# Reading a Nanobody Interface, One Mutant at a Time

The target is a DUF4166 domain-containing protein from Methylomicrobium, possibly one domain of a longer chain. The binder is a nanobody, a single antibody domain that usually grips its target with three loops, CDR1 to CDR3. Every structure and every binding outcome described here was computed; none was measured in a laboratory.

Target sequence: MQWVLGAEWEALPLAIRSHYAISDPEESTLVTGSMIIDYPDWLRPALKLLRLGKALVDLKGGPMTVEVKKWRGEDSSVLCWHRHVQADDGRRCVFPSRMVSRRAHELVEYVGMGFGIRLRVHVEEGRLVYRSNGHLLKLGAVTLPIPDSLLLGRAVISEEALSDDSFLLRFEIVHPLWGRTYSYGGVFKITR

Starting nanobody: QVQLQESGGGLVQPGGSLRLSCAASGRISSINIMSWFRQAPGKEREFVATAFSSGDRTFYADSVQGRFTVSRDNAKNTVYLQMNSLKPEDTAVYYCAILGLDRGGEFTPYWGQGTQVTVSS

This is the structural model for those sequences.
């Protein structure tokens, strides 16, 4: 994350910078918290299909208990994510992904079933902000670019410090025709 | 718009107890997260505790684990912080915050004005 953000890295509040500062392959960070997930009920079948590929969490409502583990992948350009989401009724979802640095301010987050999300990342008013810039689908040796509007829409993800050891996470996907197709928000605490 | 009002602060001796309350009013999502934070003089704000709207899941900062208990009354949209075995280092302004889904579908935190807790002999 640091080389992708360049000079903007120094503008990150402690709560945000601390859980992204992973330099050693043996190191990991853990944040824990609570979140609320919302999406239109008519999209539930599509989200359940995406859940089969472990793409998105298809739980709805909340509050939910969430654990997010991150560690360095095979080199410094790869950040591995593992998200555990548990609802009050005991239902659980796991959302693993790999975030690969491409160039300054550009990442790709790879999820299940060959899907990837191209992301631009900046620090804006002390917030870490990701914005989607198209999707990818791998079909064997072929990689197909997919506009966001052919799927759920454009994603925006932000992290905003609430204290030295906690932050607010917001995530939403907005489609130009269907409006908001997926969102979550929550409060997270640095555990490690 | 949401408004939060903290109450129950005051002066107490070390080892004593206080119970803080935070009542939320206005347009409040039924699914929400209520949290306590504190800020001591000359220090940065720190997390204290969180109660979910379901009421049965709580999280605590390590510094208060076992001494503080958070609970809530969803009918009144009120969160409580029971503070036992108080120490001088617990002296701070205690703030309540609520996070919920607003009408536009965004998560917006709202903050109270704070209530002073002073632990001294």
């Amino acid at each position: 994350m640091q080389w992708v953000l360049g000079a903007e890295w120094e503008a990150l509040p402690l709560a945000i910078r601390s859980h992204y500062a992973i330099s050693d392959p043996e190191e990991s960070t853990l944040v824990t918290g609570s979140m609320i997930i919302d999406y239109p009920d008519w999209l539930r079948p599509a989200l359940k299909l995406l859940r089969l590929g472990k793409a998105l969490v298809d739980l709805k409502g909340g509050p939910m208990t969430v654990e997010v583990k991150k560690w360095r992948g095979e080199d410094s350009s790869v950040l591995c994510w593992h998200r555990h989401v548990q609802a009050d009724d005991g239902r659980r979802c796991v959302f693993p992904s790999r975030m690969v640095s491409r160039r300054a301010h550009e990442l790709v987050e790879y999820v299940g079933m060959g899907f990837g999300i191209r992301l631009r990342v900046h620090v804006e008013e002390g917030r870490l902000v990701y914005r989607s810039n198209g999707h990818l689908l791998k079909l064997g040796a072929v990689t197909l670019p997919i506009p966001d509007s052919l799927l759920l829409g454009r994603a925006v993800i932000s992290e905003e410090a609430l204290s030295d050891d906690s932050f607010l996470l917001r995530f939403e996907i907005v489609h130009p025709l269907w409006g908001r197709t997926y969102s979550y928000g929550g409060v997270f605490k640095i555990t490690r | 718009q949401v408004q939060l009002q903290e109450s129950g602060g005051g002066l107490v001796q070390p080892g004593g107890s206080l119970r803080l309350s935070c009542a939320a009013s206005g347009r409040i999502s039924s699914i929400n997260i209520m949290s306590w934070f504190r800020q001591a003089p000359g220090k940065e704000r720190e997390f204290v505790a969180t109660a979910f709207s379901s009421g049965d899941r709580t999280f605590y900062a390590d510094s208060v684990q076992g001494r503080f208990t958070v609970s809530r009354d969803n009918a009144k949209n009120t969160v409580y912080l029971q503070m036992n075995s108080l120490k001088p280092e617990d002296t701070a302004v205690y703030y309540c915050a609520i996070l919920g889904l607003d009408r536009g579908g965004e998560f917006t935190p709202y903050w109270g004005q704070g209530t002073q807790v002073t632990v001294s002999s």

Residues are numbered sequentially along each chain, not by an antibody scheme.

In its modelled pose, the starting design lay across a set of target strands and the loops beside them. From CDR1, I31 and I33 packed around the target's I36, with I31 also against G61 and G62 and I33 against S34. From CDR2, F52 sat on S34 and P63, while the R57 side chain formed a salt bridge with D88 and hydrogen bonds to T65 and to the backbone of Q86 and A87. CDR3 supplied L99, against L168, G186 and V187, and F107, against I36, Y184 and G185. The backbone of F107 also hydrogen-bonded to R170. Framework residues joined in: F37 packed on L162 and S163, and the R45 side chain hydrogen-bonded to the backbone of L162.

## 1. F52Y/R57W/F107Y

The first mutant changed two CDR2 residues and one in CDR3. With the starting design as the baseline, F52Y/R57W/F107Y sharply lowered predicted affinity for the target, so the starting design remained the current lead.

The model could not place this mutant reliably, so its new contacts cannot be read. What was at stake is clearer: F52 had packed on S34 and P63, R57 had paired with D88, and F107 had filled a spot beside I36, Y184 and G185. Tryptophan carries no charge, so W57 could not have kept the salt bridge, which may be part of the loss. The three swaps came together, and none can be blamed alone.

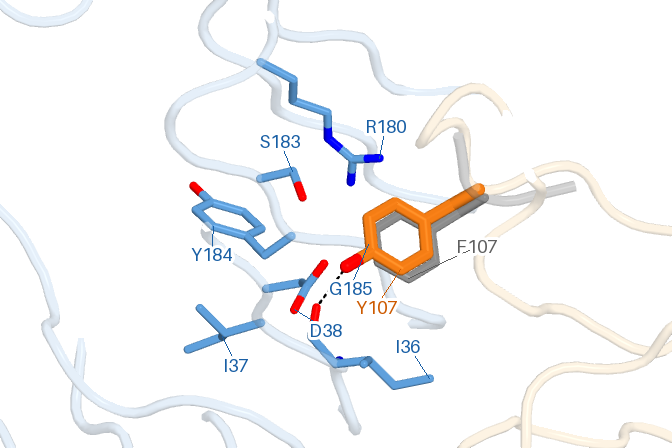
Close-up of F107Y, with the old side chain in gray, the new one in orange and target residues including I36, Y184 and G185 in blue. The close-ups each come from a single predicted structure, whose polar contacts are dashed; the discussion ignores those that don't recur across predictions.

## 2. F52I

This mutant replaced the CDR2 phenylalanine with isoleucine. F52I was predicted to be beneficial for binding the target, relative to the starting design. The gain was plain, and the swap was carried forward, making F52I the current lead.

I52 kept the same neighbors as F52, S34 and P63. Elsewhere, R57 gained packing on Q86, while the binder's E46 came near the target's D165, a pairing of like charges that should not help. Because the swap was made alone, the predicted gain belongs to it. One inference is that this small patch suits a compact aliphatic side chain better than a flat ring.

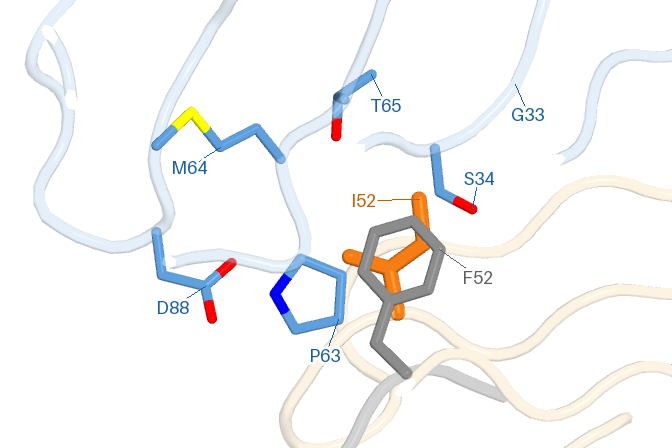
Close-up of F52I, drawn with target residues S34, P63 and D88 among others.

## 3. I52F/G105D/F107H

Here position 52 went back to phenylalanine, alongside two CDR3 swaps. On the prediction, I52F/G105D/F107H would make binding weaker than in the current lead, which stayed as it was.

F52 touched more of the target than I52 had, adding M35 and I36 to S34 and P63. The backbone of D105 gained a hydrogen bond to R170. H107, however, kept no lasting contact, giving up I36, Y184, G185 and the backbone hydrogen bond that F107 had made to R170. The whole pose moved, too. Histidine is more polar than phenylalanine, which may suit this largely nonpolar spot poorly, though the trio does not isolate that effect.

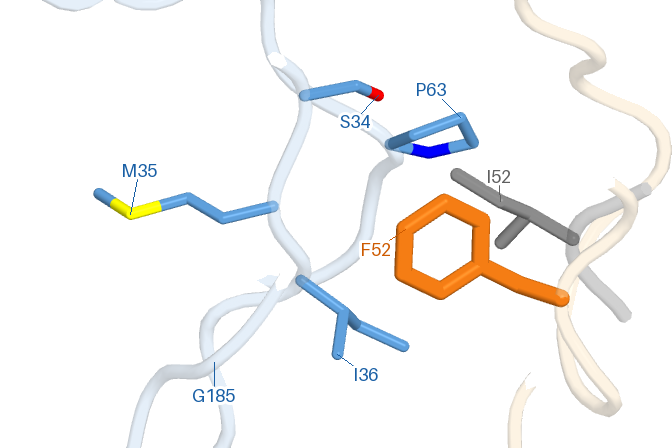
Close-up of I52F, with the old binder laid onto the new pose and target residues S34, M35, I36 and P63 shown.

## 4. G105L/F107L/T108Y

Three neighboring CDR3 residues changed in this mutant. The G105L/F107L/T108Y variant versus the current lead: the variant was predicted to bind weaker, and none of its swaps was kept.

L107 packed on R170 alone, where F107 had packed on I36, Y184 and G185 and hydrogen-bonded to R170 through its backbone. Y108 found new packing on L168, and L105 made only slight contact with R170 and E172. The pose shifted again, and I33 lost S34 and P63. Leucine is nonpolar but has no aromatic ring, so oiliness alone may not replace F107. That remains tentative, given three simultaneous swaps.

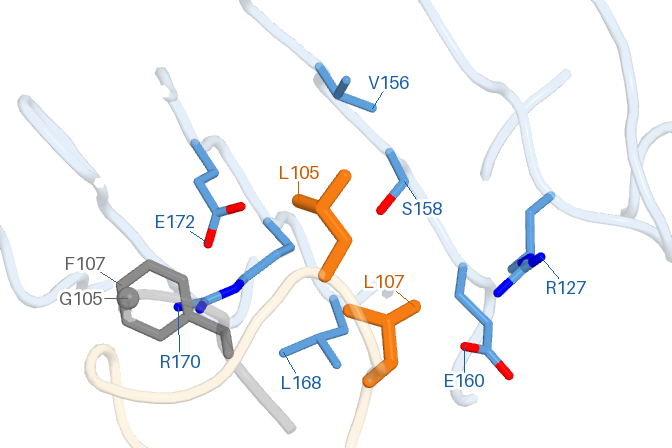
Close-up of F107L and G105L, with the old binder laid onto the new pose near target residues L168, R170 and E172.

## 5. S53D/L99E/T108S

This mutant put one acid in CDR2 and another in CDR3, plus a small polar swap at 108. With the current lead as the baseline, S53D/L99E/T108S lowered predicted affinity by a large margin. F52I stayed in the lead.

No trustworthy pose emerged, so only the old contacts can be discussed. L99 had packed on L168, G186 and V187, while S53 and T108 had made only glancing contact. Placing E99's negative charge against that nonpolar surface would probably be costly, but the combination leaves the share of each swap unknown.

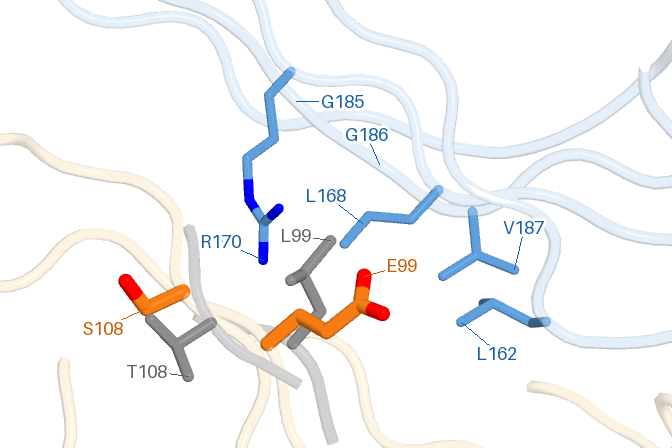
Close-up of L99E and T108S, with target residues L168, G186 and V187 among those drawn.

## 6. I33G

A single CDR1 swap removed the isoleucine side chain at position 33. I33G was predicted to be strongly detrimental to binding the target, relative to the current lead, and was dropped.

I33 had packed on S34, M35, I36 and P63; G33 only grazed S34. Next door, N32 picked up packing and hydrogen bonds at S34, but I31 lost I36 and G62. With one swap made, the predicted loss points directly to position 33. Glycine offers no side chain to cover this nonpolar patch, and the new polar contacts evidently did not compensate in the model.

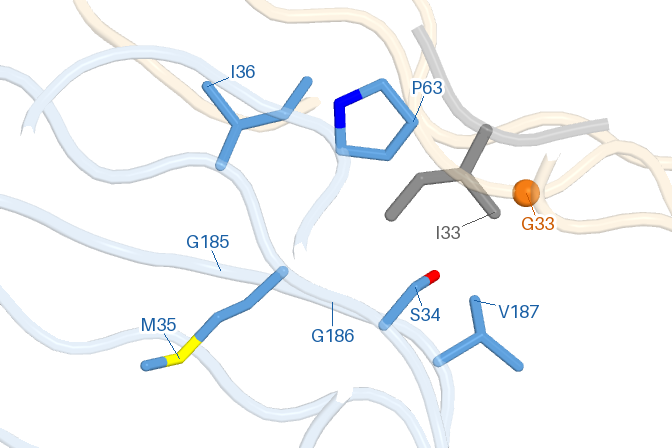
Close-up of I33G, facing target residues S34, M35, I36 and P63.

## 7. G100R/L101F/G105V

This CDR3 mutant enlarged three side chains. On the prediction, G100R/L101F/G105V would make binding weaker than in the current lead, so nothing was carried forward.

F101 kept L101's packing on D38 and added I36. V105 stayed at the edge of R180, much as G105 had. R100 held no lasting contact where G100 had lightly touched I36, and L99 lost V187. A long, charged arginine may fit poorly near I36, but the contacts do not settle which swap did the harm.

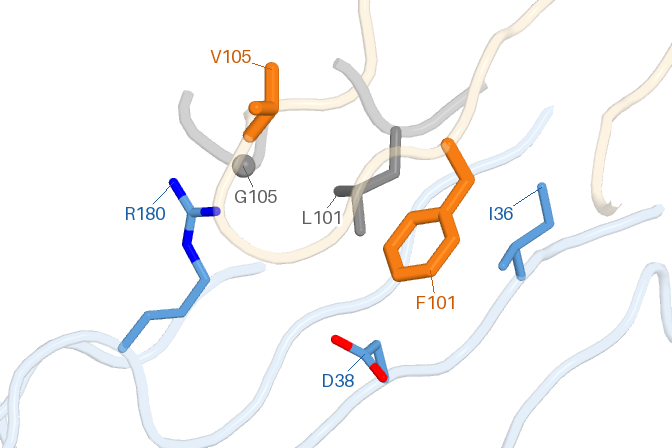
Close-up of L101F and G105V, with target residues I36, D38 and R180.

## 8. E106R

This CDR3 swap reversed a charge. The E106R variant versus the current lead: they were predicted to bind about the same, and the lead kept E106.

E106 had no lasting contact in the lead, and R106 only skimmed E172. Opposite charges attract, but so loose an approach probably adds little. R57 also lost its packing on Q86.

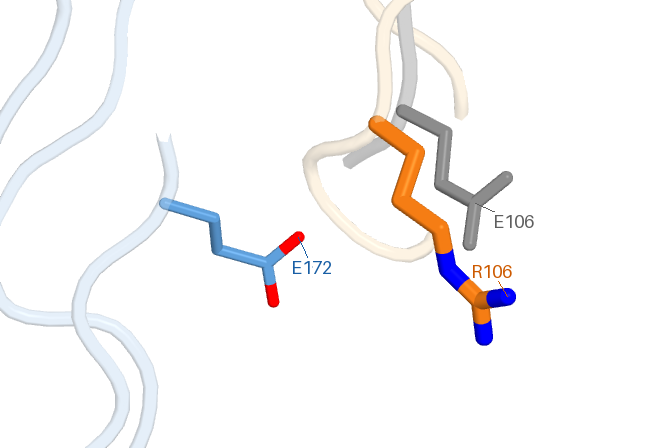
Close-up of E106R beside target residue E172.

## 9. I31L/I33F/P109F

Two CDR1 swaps joined one near the end of CDR3. With the current lead as the baseline, I31L/I33F/P109F greatly lowered predicted affinity for the target, and the lead stood.

Many contacts survived. L31 still packed on I36, G61 and G62, and F33 on S34, M35 and I36, though both lost P63. F109 packed on L162 as well as L168, whereas P109 had reached only L168. The framework's R45 lost its packing on S163 and a backbone hydrogen bond with D164. Added bulk may have disturbed the fit, but the swaps cannot be separated.

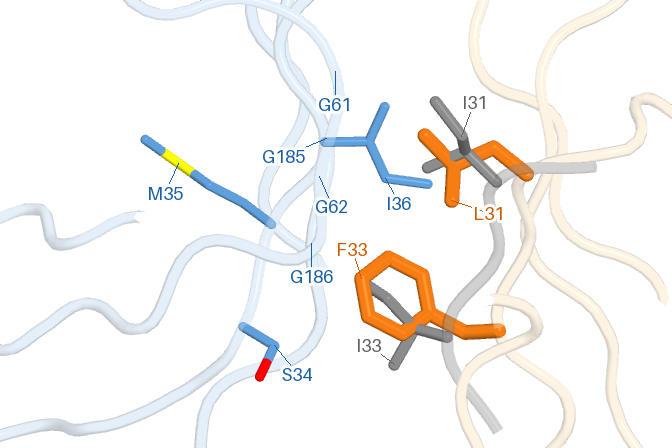
Close-up of I33F and I31L around target residues S34, I36, G61 and G62.

## 10. I52W

Position 52 was tested again, this time with the largest side chain and no other swap. I52W was predicted to be detrimental to binding the target, relative to the current lead, and I52 was retained.

W52 kept S34 and P63 and added M64 and T65. More contact therefore did not mean a better prediction. Tryptophan is far bulkier than isoleucine, and accommodating it may have strained the surrounding fit. R57 lost Q86 at the same time.

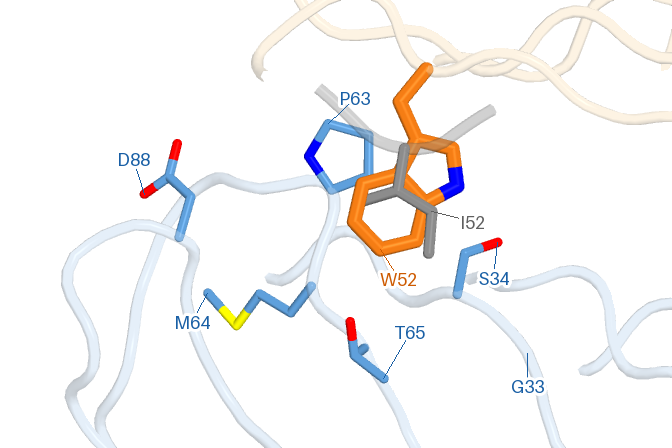
Close-up of I52W, with target residues S34, P63, M64 and T65.

## 11. F107E

This mutant exchanged the central CDR3 ring for an acid. On the prediction, F107E would make binding much weaker than in the current lead, and F107 stayed.

The model gave no dependable placement for E107. F107 had packed on I36, Y184 and G185, with its backbone bonded to R170. A negative charge probably sits badly in that largely nonpolar setting, and here no other swap shares the blame.

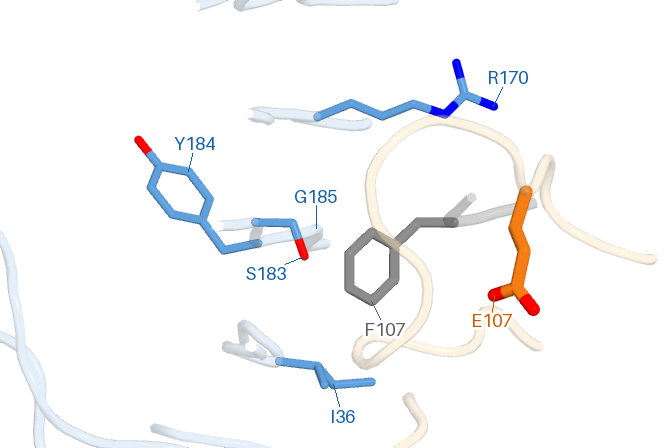
Close-up of F107E laid onto the earlier design's pose, with target residues I36, R170, Y184 and G185.

## 12. N32G

A lone CDR1 swap replaced asparagine with glycine. The N32G variant versus the current lead: the variant was predicted to bind far weaker, so N32 was kept.

The residue's own contacts explain little, since both N32 and G32 only brushed I36 and P63. The visible change was next door, where I31 lost I36 and G62. Glycine makes a backbone more flexible, which may have loosened the loop holding I31 and I33.

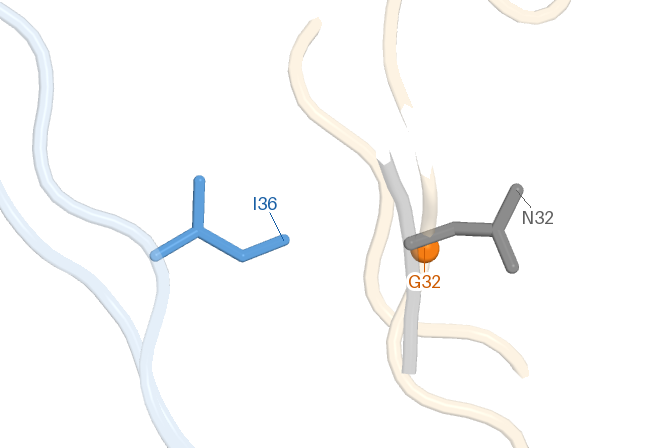
Close-up of N32G near target residue I36.

## 13. I31D/R57G/G100T

One swap was made in each CDR. With the F52I design as the baseline, I31D/R57G/G100T plainly raised predicted affinity for the target. All three swaps were carried forward, joining F52I in the new current lead.

D31 kept I36, G61 and G62 but lost P63. G57 only touched T65, giving up R57's packing on Q86, and T100 had no lasting contact. Elsewhere, I33 gained V187, L99 gained G185, and the binder's D62 formed a salt bridge with K189. That attraction between opposite charges may have helped, but nothing here shows which swap mattered.

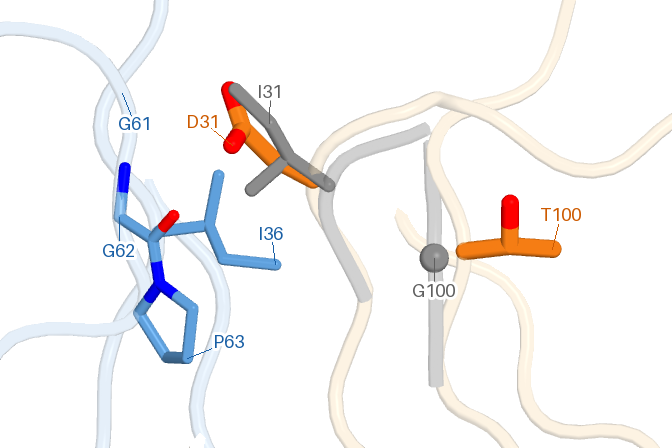
Close-up of I31D and G100T, with target residues I36, G61, G62 and P63.

## 14. G104D

This swap added an acid to CDR3. G104D was predicted to be roughly neutral for binding the target, relative to the current lead, so G104 remained.

The backbone of D104 hydrogen-bonded to R180, where G104 had made only slight contact. Meanwhile I52 lost its packing on S34. The gain and the loss may have roughly canceled.

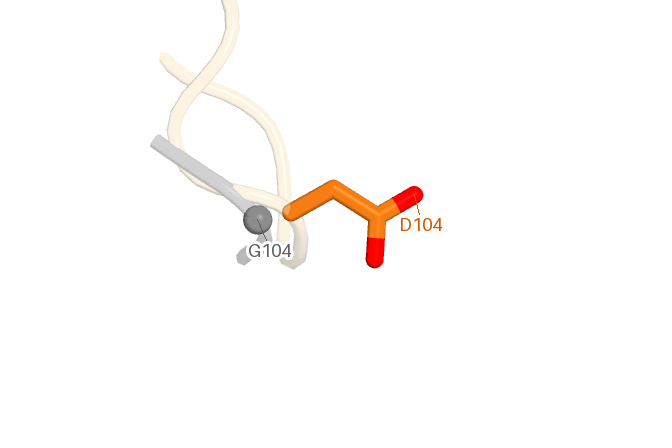
Close-up of G104D, where no target residue lies close enough to be drawn.

## 15. P109L

The CDR3 proline at 109 became leucine. On the prediction, P109L would make binding plainly stronger than in the current lead, and the swap was carried forward.

P109 had packed on L168; L109 packed on both L162 and L168. F37 lost S163 and E44 lost D164, yet the prediction still improved. A flexible, nonpolar leucine probably suits this pair of target leucines.

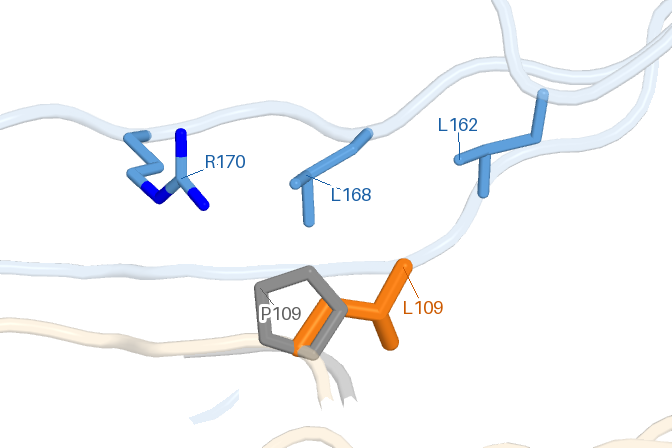
Close-up of P109L against target residues L162 and L168.

## The final design

The overall best carried I31D, F52I, R57G, G100T and P109L, and was predicted to bind far better than the starting design.

Final nanobody: QVQLQESGGGLVQPGGSLRLSCAASGRISSDNIMSWFRQAPGKEREFVATAISSGDGTFYADSVQGRFTVSRDNAKNTVYLQMNSLKPEDTAVYYCAILTLDRGGEFTLYWGQGTQVTVSS

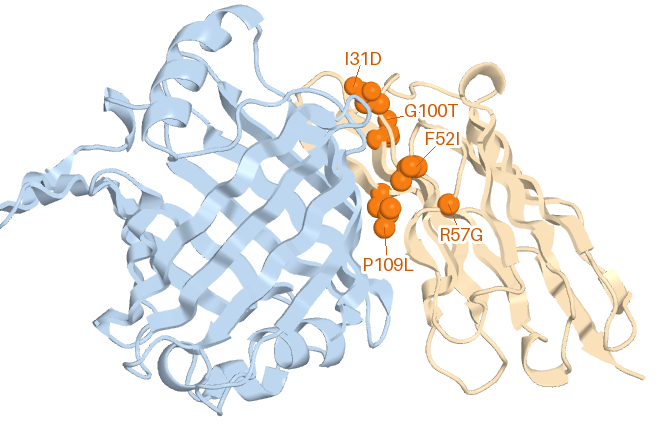
The whole final complex, with the target in pale blue, the binder in pale orange and the side chains that differ from the start as orange spheres.

## What this target wants from a binder

The predictions favor a nonpolar core with carefully sized side chains. At 107, phenylalanine was best: glutamate alone was heavily penalized, and tyrosine, histidine and leucine appeared only in weaker-scoring combinations. At 33, isoleucine covered S34 and I36, and removing it was costly in the model; phenylalanine there was tried only within a losing trio. At 52, isoleucine was predicted to outdo phenylalanine and tryptophan, despite tryptophan's wider contact.

Leucine at 109 improved on proline in the predictions, reaching both L162 and L168. Phenylalanine reached both as well, but in a losing trio, so its own effect is unknown. L99 appears to want to stay nonpolar, though glutamate was tested there only in company. N32 is best kept, even though its contacts do not show why.

Aspartate at 31, glycine at 57 and threonine at 100 are favored as a set, not individually. Positions 104 and 106 tolerated the single swaps tried. The main things the predictions advise against are an acid in place of F107, an oversized ring at 52, glycine in CDR1 at 32 or 33, and the assumption that more contact means a better predicted affinity.